# Edits to a minibinder against a putative pre-16S rRNA nuclease

The target was a putative pre-16S rRNA nuclease from unclassified Candidatus Margulisiibacteriota.

Target sequence: MNRLLGIDYGEKRIGVALSDPLQIIASPFKVVANDNKAISEIKEIIKEYDVSEIVVGRPINLKGAETASTIKAREFKEKLEQEISLPIAFWDERLSTKSANNALLEGNVSRGKRKQLVDKIAAVFILQSYMDCRKRK

Starting binder sequence: DLREKYEIAEEILKKLEEKYPDFPAVIRLARSRLRDFKYYVEYLEENGEDDEYEKRAEAALKSLYAFFEMFAEDVDFDEELEEILERLRQ

Structure prediction before any mutation:
């Protein structure tokens, strides 16, 4: 079985999570700088870890409205689709039971210490929510 | 030995909760993984060999390890935490 890859898109940094090969548990993996090499780094991860599907978080606000962040994430997803033939899901972060917890985490995290930690964990929440929701069906 | 691995992972997580109280959502995620791991280990102890639960236990353990490695990269583990983490690798 192949792994799933989760993405928390940011303008400066992209958080990446990977599932196990049985697609049960999402784990933190790395942060990729959002520059002109970001997609090639993601393609290397896909090849090295035998990724079969990608999940990109859709960052909408709590009322369900799209924001500037949503537009940027969608543009990034479209760029990925141009270069990667794998299925790529756009997953509503509100459907994650962890979206509210991510907001609280960011408010509580000591600034300047560990922004990469937060980015990786956000990607884990996105991917885990996607996998949990699909298994319920 | 899965029970030994569980006890080591629990020890690490307790110390992380004490030393890094500013990361509550991260700790909560690790706590959830530890609960899953405990459940699978206890199932195997009570029921014997089971391919599915062995794979689930291994996945939970690998996820806990990835979580602890992420923490070690982003904060300075003291010598005690590094030694405990090394025991988990073996």
């Amino acid at each position: 079985m192949n792994r799933l890859l989760g993405i928390d898109y940011g303008e400066k940094r992209i958080g990446v999570a990977l599932s196990d090969p049985l697609q049960i548990i999402a784990s933190p993996f790395k942060v990729v700088a959002n520059d002109n090499k970001a997609i090639s780094e993601i393609k290397e991860i896909i090849k090295e870890y035998d990724v079969s599907e990608i999940v990109v978080g859709r960052p909408i606000n709590l009322k369900g409205a799209e924001t500037a962040s949503t537009i940027k994430a969608r543009e990034f997803k479209e760029k990925l689709e141009q270069e990667i033939s794998l299925p790529i899901a756009f997953w509503d972060e509100r459907l994650s039971t962890k979206s509210a917890n991510n907001a609280l985490l960011e408010g509580n995290v000591s600034r300047g210490k560990r922004k990469q930690l937060v980015d990786k964990i956000a990607a884990v929440f996105i991917l885990q929510s996607y996998m949990d929701c699909r298994k319920r069906k | 030995d899965l029970r030994e691995k569980y006890e080591i992972a629990e020890e690490i997580l307790k110390k992380l909760e004490e030393k890094y109280p500013d990361f509550p959502a991260v700790i909560r995620l690790a706590r959830s993984r530890l609960r899953d791991f405990k459940y699978y280990v206890e199932y195997l102890e009570e029921n014997g060999e089971d391919d599915e639960y062995e794979k689930r236990a291994e996945a939970a353990l690998k996820s806990l390890y990835a979580f602890f490695e992420m923490f070690a990269e982003d904060v300075d583990f003291d010598e005690e935490l590094e030694e405990i983490l090394e025991r988990l690798r073996q």

All structures and changes in binding were computational predictions, and none was measured in the laboratory.

## D to L at position 22 and D to S at position 74

Together, these edits left the binder predicted to bind about as well as the starting design, which remained the incumbent, the best design so far. In a binder loop, D22 had grazed target N108, whereas L22 grazed target L104, E106 and G107. In helix 3, S74 still rested against target L117 but lacked the aspartate's hydrogen bond to its backbone. Either that bond mattered little here or the edits offset each other.

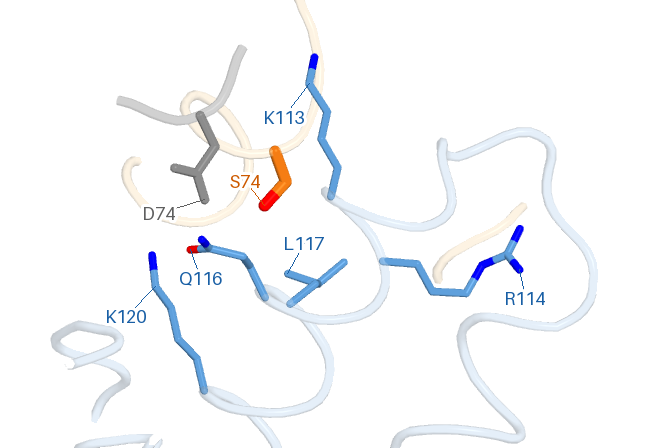
D to S at binder position 74 near target L117 and K120, with the old side chain gray, the new one orange and target residues blue. Throughout, dashed lines are the polar contacts of just the one model drawn; the text follows the consensus of the predictions, so the two can differ.

## R to E at position 28

Relative to the incumbent, this edit lowered predicted affinity. R28, in the binder's helix 2, had hydrogen-bonded to target N101. The glutamate design could not be placed reliably, so the cause was uncertain, although a shorter side chain that cannot normally donate a hydrogen bond may have lost that link.

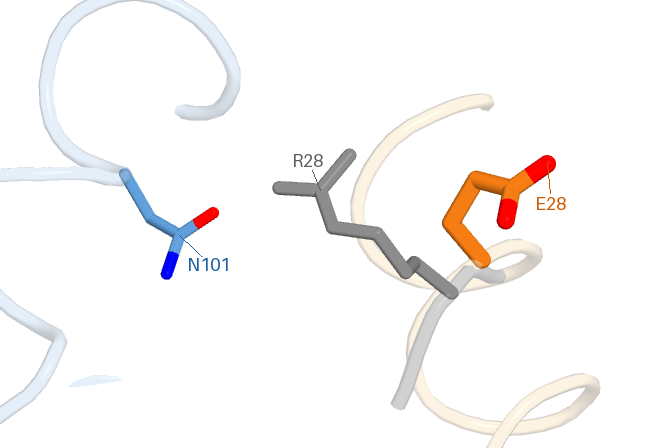
R to E at binder position 28, with target N101.

## F to L at position 67

With leucine at position 67, modelled affinity fell. The phenylalanine in helix 3 had only brushed target P28, and the new design gave no dependable structure. So faint a contact did not explain the loss, though the ring may have supported the binder's own packing.

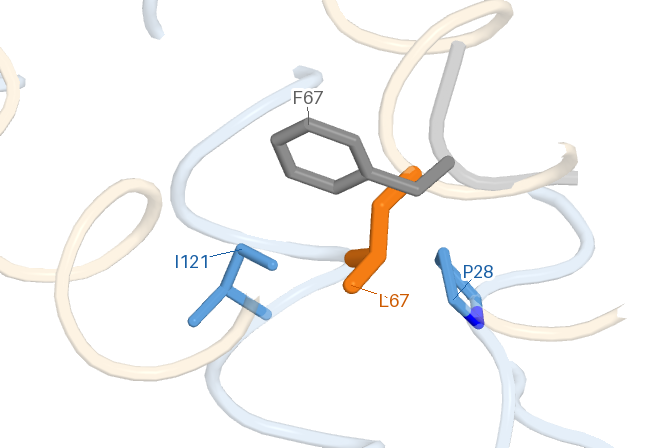
F to L at binder position 67, with target P28 and I121.

## A to V at position 25

Predicted binding after this edit was essentially unchanged, and the edit was not kept. A25 in helix 2 had lain against target L105. Whether the larger valine made use of that hydrophobic neighbor was unclear, because the design's placement was uncertain.

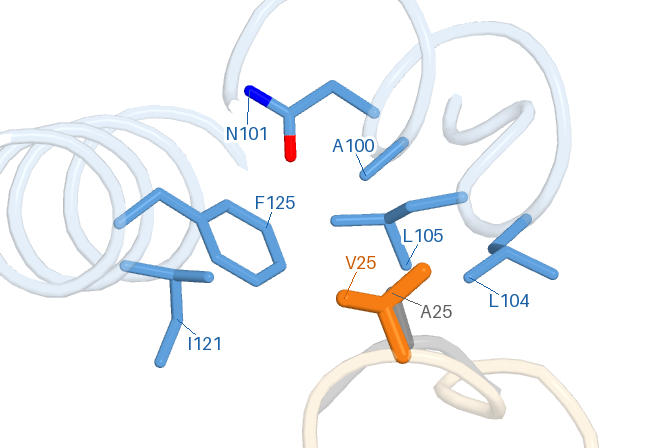
A to V at binder position 25, with target residues including L104, L105 and F125.

## D to Y at position 74

When tyrosine was put at position 74, computed affinity dropped. The aspartate had packed against target L117 and hydrogen-bonded to its backbone, and no trustworthy arrangement emerged for its replacement. Since serine had been tolerated in a paired edit, the ring's bulk seemed a likelier cause than loss of the bond alone.

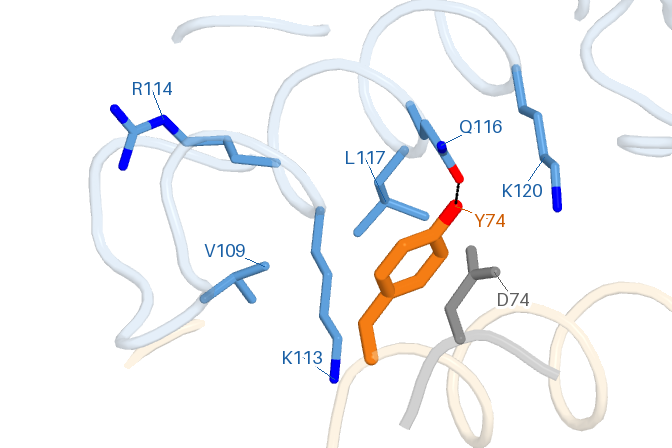
D to Y at binder position 74, with target residues including Q116, L117 and K120.

## A to D at position 66

Aspartate at position 66 made the binder bind worse in the prediction. A66 in helix 3 had been in light contact with target S27 and P28. The new complex was too uncertain to interpret, but a charge in this close approach may have shed water without finding a partner.

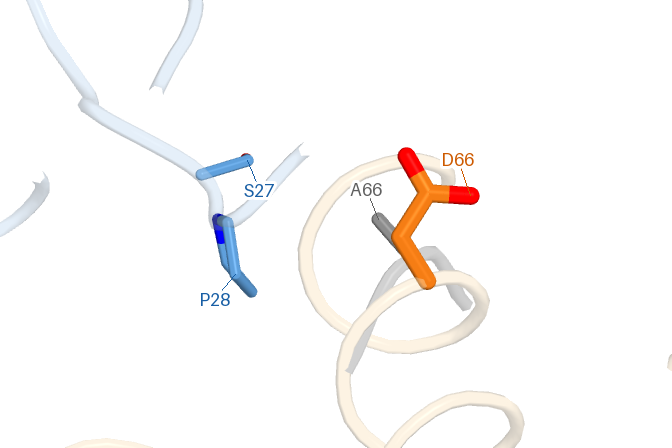
A to D at binder position 66, with target S27 and P28.

## K to E at position 62

Against the incumbent, this charge reversal raised predicted affinity greatly. K62 in helix 3 had made no lasting target contact, whereas E62 formed a salt bridge with target R3. Salt bridges also appeared between binder D74 and target K120, and between binder D76 and target K113. Replacing a likely repulsion with an attraction may have seated the whole helix better against these basic residues. The design became the incumbent.

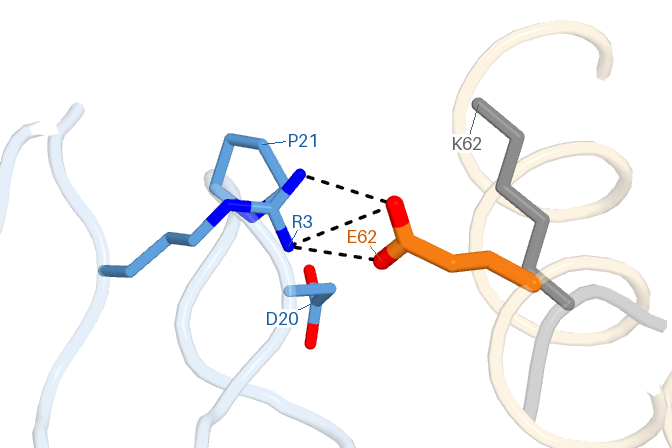
K to E at binder position 62, with target R3, D20 and P21.

## V to L at position 75

With leucine at position 75, predicted affinity rose sharply. The valine at the end of helix 3 had scarcely reached target L117, while leucine packed against it. The extra carbon probably closed a gap between hydrophobic surfaces. This edit was carried forward with E62.

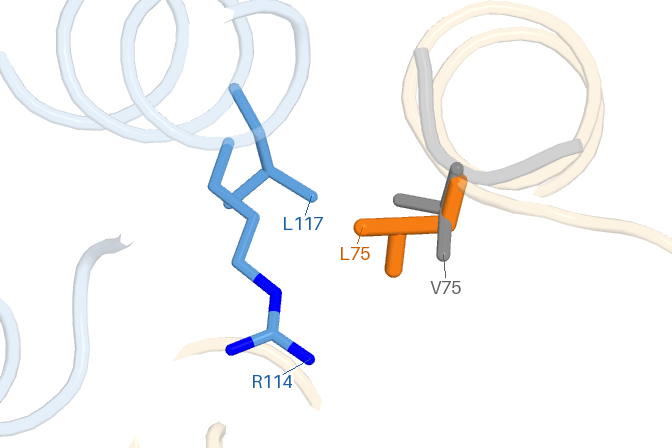
V to L at binder position 75, with target R114 and L117.

## L to K at position 61

Modelled binding after this edit stayed about level, and the incumbent stood. Neither leucine nor lysine at this helix 3 position made a persistent target contact, which probably explained why so large a chemical change was tolerated.

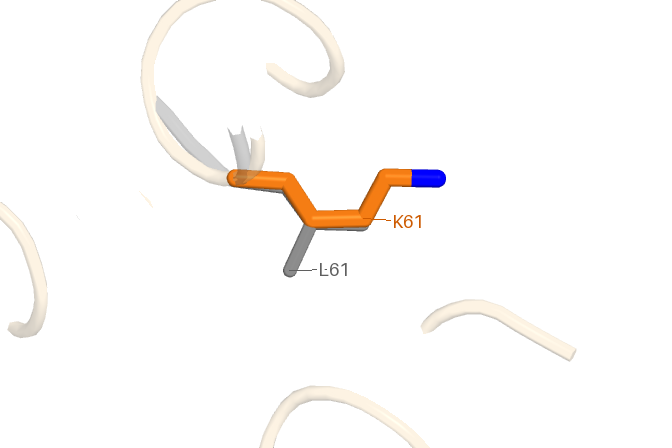
L to K at binder position 61, with no target residue close enough to be drawn.

## A to M at position 60

When methionine was placed at position 60, expected affinity held. The alanine in helix 3 had only skimmed target I25. Methionine packed against target I24 and I25, and binder F23 gained contact with target L104. The added packing brought no evident benefit, and this design was set aside.

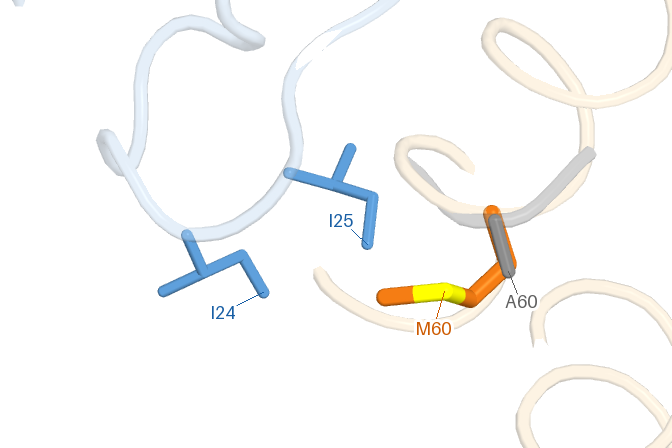
A to M at binder position 60, with target I24 and I25.

## D to S at position 74

Made alone, this edit was predicted to make the binder bind far worse. In the incumbent, D74 lay against target Q116 and L117 and formed a salt bridge with target K120. Serine kept only the L117 contact, and binder L75 lost its packing on that same residue. New contacts, from binder D22 to target R114 and binder F71 to target L117, did not compensate.

Serine had been tolerated alongside L22 in the starting background, which lacked both the bridge from D74 and the leucine at 75. The aspartate's value therefore appeared to depend on its surroundings.

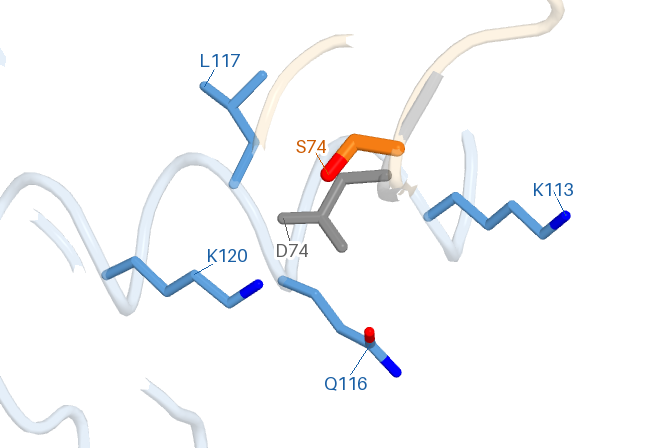
D to S at binder position 74, with target K113, Q116, L117 and K120.

## A to V at position 25 and A to M at position 60

With the incumbent as the baseline, this pair raised predicted affinity. Binder A25 had no stable target contact in the incumbent, but V25 packed against target F125. Binder M60 again covered target I24 and I25. Elsewhere, binder S63 gained packing on target I25, while binder R33 lost its hydrogen bond to target Q128.

Methionine alone had made no appreciable difference to this incumbent, so valine appeared to contribute. Valine alone had been tried only in the starting design, however, leaving open whether it needed methionine. Both edits were carried forward.

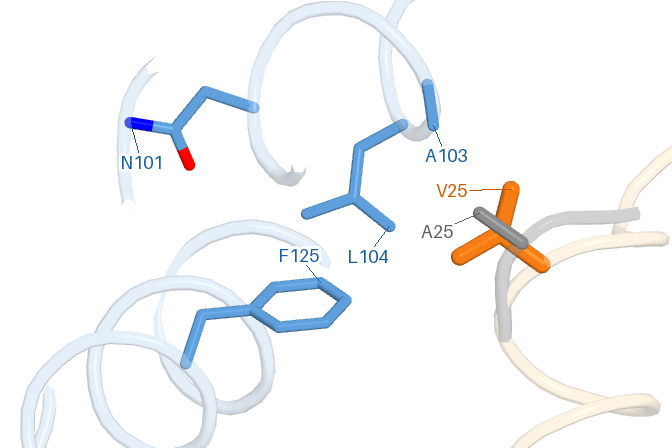
A to V at binder position 25, with target N101, A103, L104 and F125.

## K to R at position 55 and E to R at position 69

With these two arginines in helix 3, computed affinity fell. Binder R55 packed against target L22, which the lysine had only grazed, and position 69 had no consistent target contact before or after. The contacts did not account for the decline. Added positive charge may have been unfavorable near a basic surface, but neither edit was tested separately.

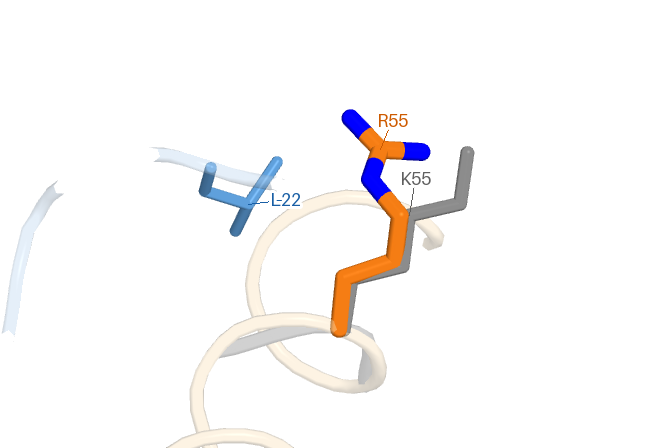
K to R at binder position 55, with target L22.

## F to L at position 71

Predicted binding after this edit was greatly reduced. F71 in helix 3 had made no sustained target contact, and leucine merely brushed target L117. Yet packing was lost between binder V26 and target I121, binder M60 and target I24, and binder A66 and target P28, while binder M70 gained contact with target F29. Such scattered changes suggested that the ring held the binder's helices in a suitable arrangement.

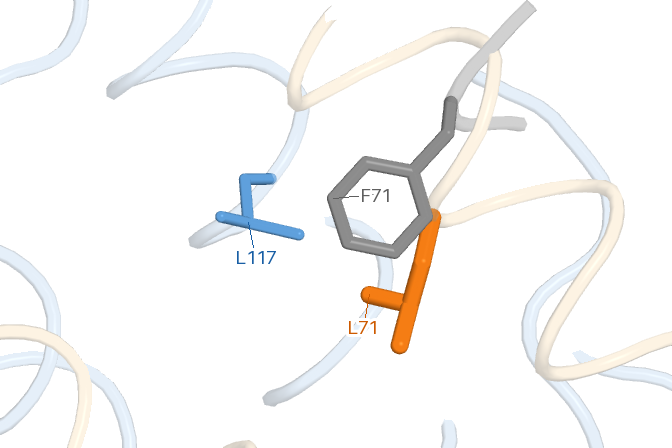
F to L at binder position 71, with target L117.

## R to D at position 56

When aspartate was introduced at position 56, modelled affinity fell steeply. The arginine in helix 3 had made only glancing contact with target L22 and I24, too little to explain the loss, and the new design had no reliable placement. Repulsion from target D20, in the same loop as those residues, was one possibility, and aspartate's poor fit to helices was another.

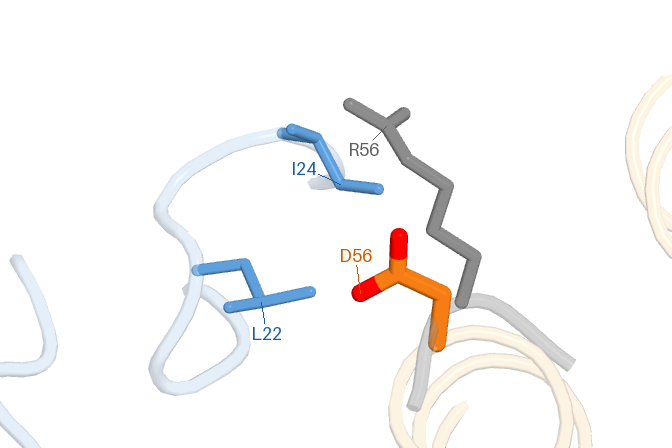
R to D at binder position 56, laid onto the earlier design's pose, with target L22 and I24.

## D to E at position 22

This edit left the binder predicted to bind much as before, and it was not retained. In the binder's loop, D22 had rested on target V109, whereas the longer E22 formed a salt bridge with target R114. The exchange may have been roughly even, since a salt bridge from a flexible loop often yields little net gain.

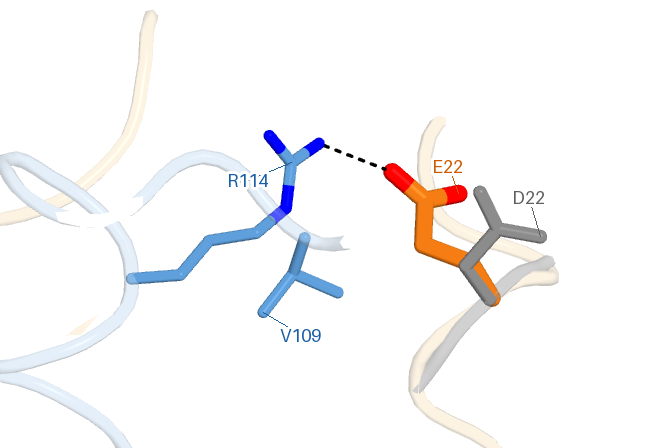
D to E at binder position 22, with target V109 and R114.

## F to M at position 23

Methionine at position 23 kept computed affinity near the incumbent's, and the incumbent stayed. The phenylalanine had packed against target V109, R114 and L117, while methionine only skimmed target A103 and G107. The contacts did not explain this tolerance, which suggested that the loop contributed less than its packing implied.

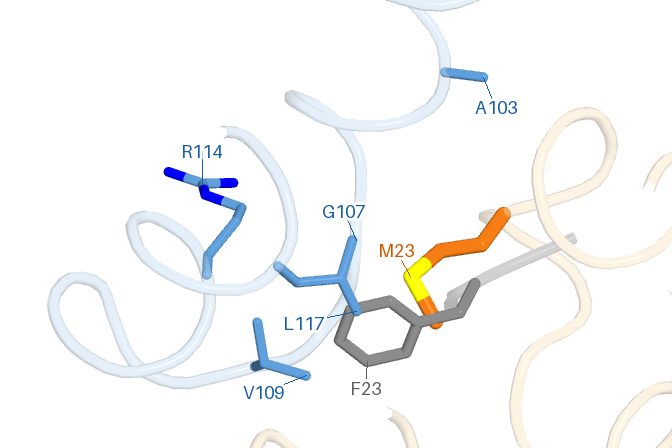
F to M at binder position 23, with target A103, G107, V109, R114 and L117.

## F to N at position 67

With asparagine at position 67, predicted affinity dropped sharply. In the incumbent, F67 packed against target P28 and I121, but asparagine reached only P28. Binder A66 also lost its packing on target P28, and binder D76 its salt bridge with target K113. Together with the earlier decline for leucine, this suggested that the site needed the ring's size or shape as well as hydrophobicity.

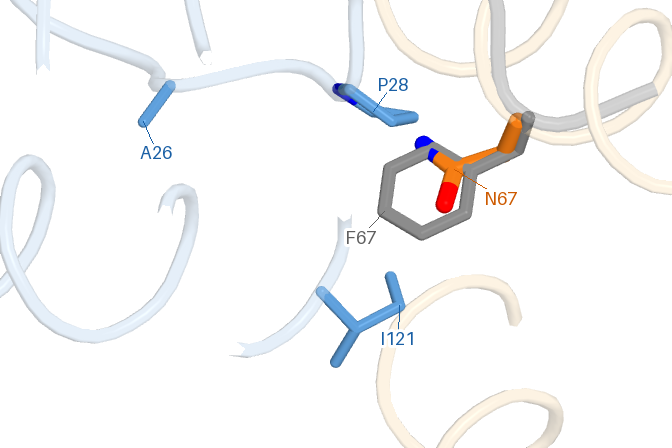
F to N at binder position 67, with target A26, P28 and I121.

## S to K at position 63

Expected binding after this edit was far weaker. S63 in helix 3 had packed against target I25 and hydrogen-bonded to target S27. No credible complex was obtained with lysine, but a long, charged side chain probably could not fit where serine had met the target's strand.

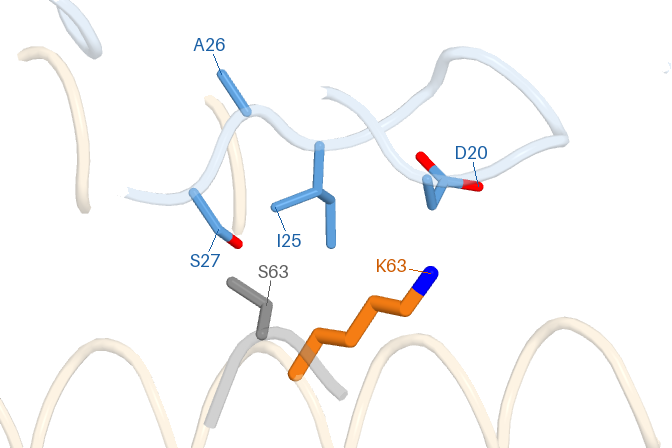
S to K at binder position 63, with target D20, I25, A26 and S27.

## The final design and what the predictions favored

The best design combined A to V at position 25, A to M at position 60, K to E at position 62 and V to L at position 75. It was predicted to bind far better than the start, and its interface was modelled with confidence.

Final binder sequence: DLREKYEIAEEILKKLEEKYPDFPVVIRLARSRLRDFKYYVEYLEENGEDDEYEKRAEAMLESLYAFFEMFAEDLDFDEELEEILERLRQ

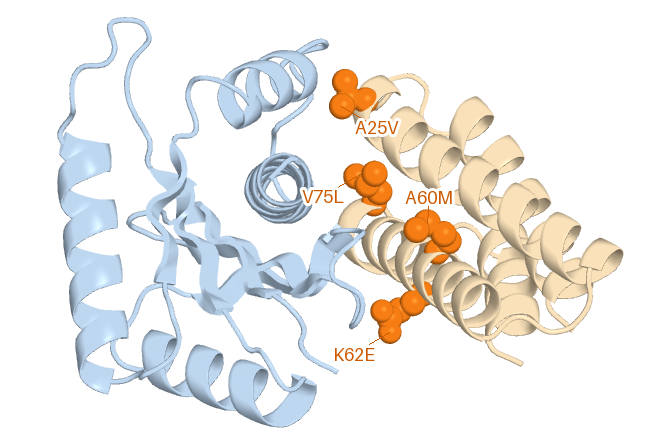
The final complex, with the target pale blue, the binder pale orange and side chains that differ from the start as orange spheres.

The predictions favored acidic side chains along helix 3 and the following loop, facing the target's basic residues. Binder E62 paired with target R3, binder E73 and D74 with target K120, and binder D76 with target K113. Of these, positions 62 and 74 were tested directly, and both had large effects.

They also favored hydrophobic side chains long enough to reach the target: binder L75 on target L117, and binder F67 on target P28 and I121, beside the binder's untested M70. Binder V25 and M60 helped as a pair, the first meeting target F125 and the second target I24 and I25. Near target S27 and P28, the binder's small S63 and A66 were preferred.

Finally, the predictions favored keeping binder R28, R56 and F71, although none made a prominent contact in the final complex. Binder positions 22, 23 and 61 tolerated the replacements tried. The changes to avoid were charged side chains at 63 or 66, acidic ones at 28 or 56, the arginine pair at 55 and 69, loss of the aromatic ring at 67 or 71, and replacement of D74, especially once it bridged to target K120.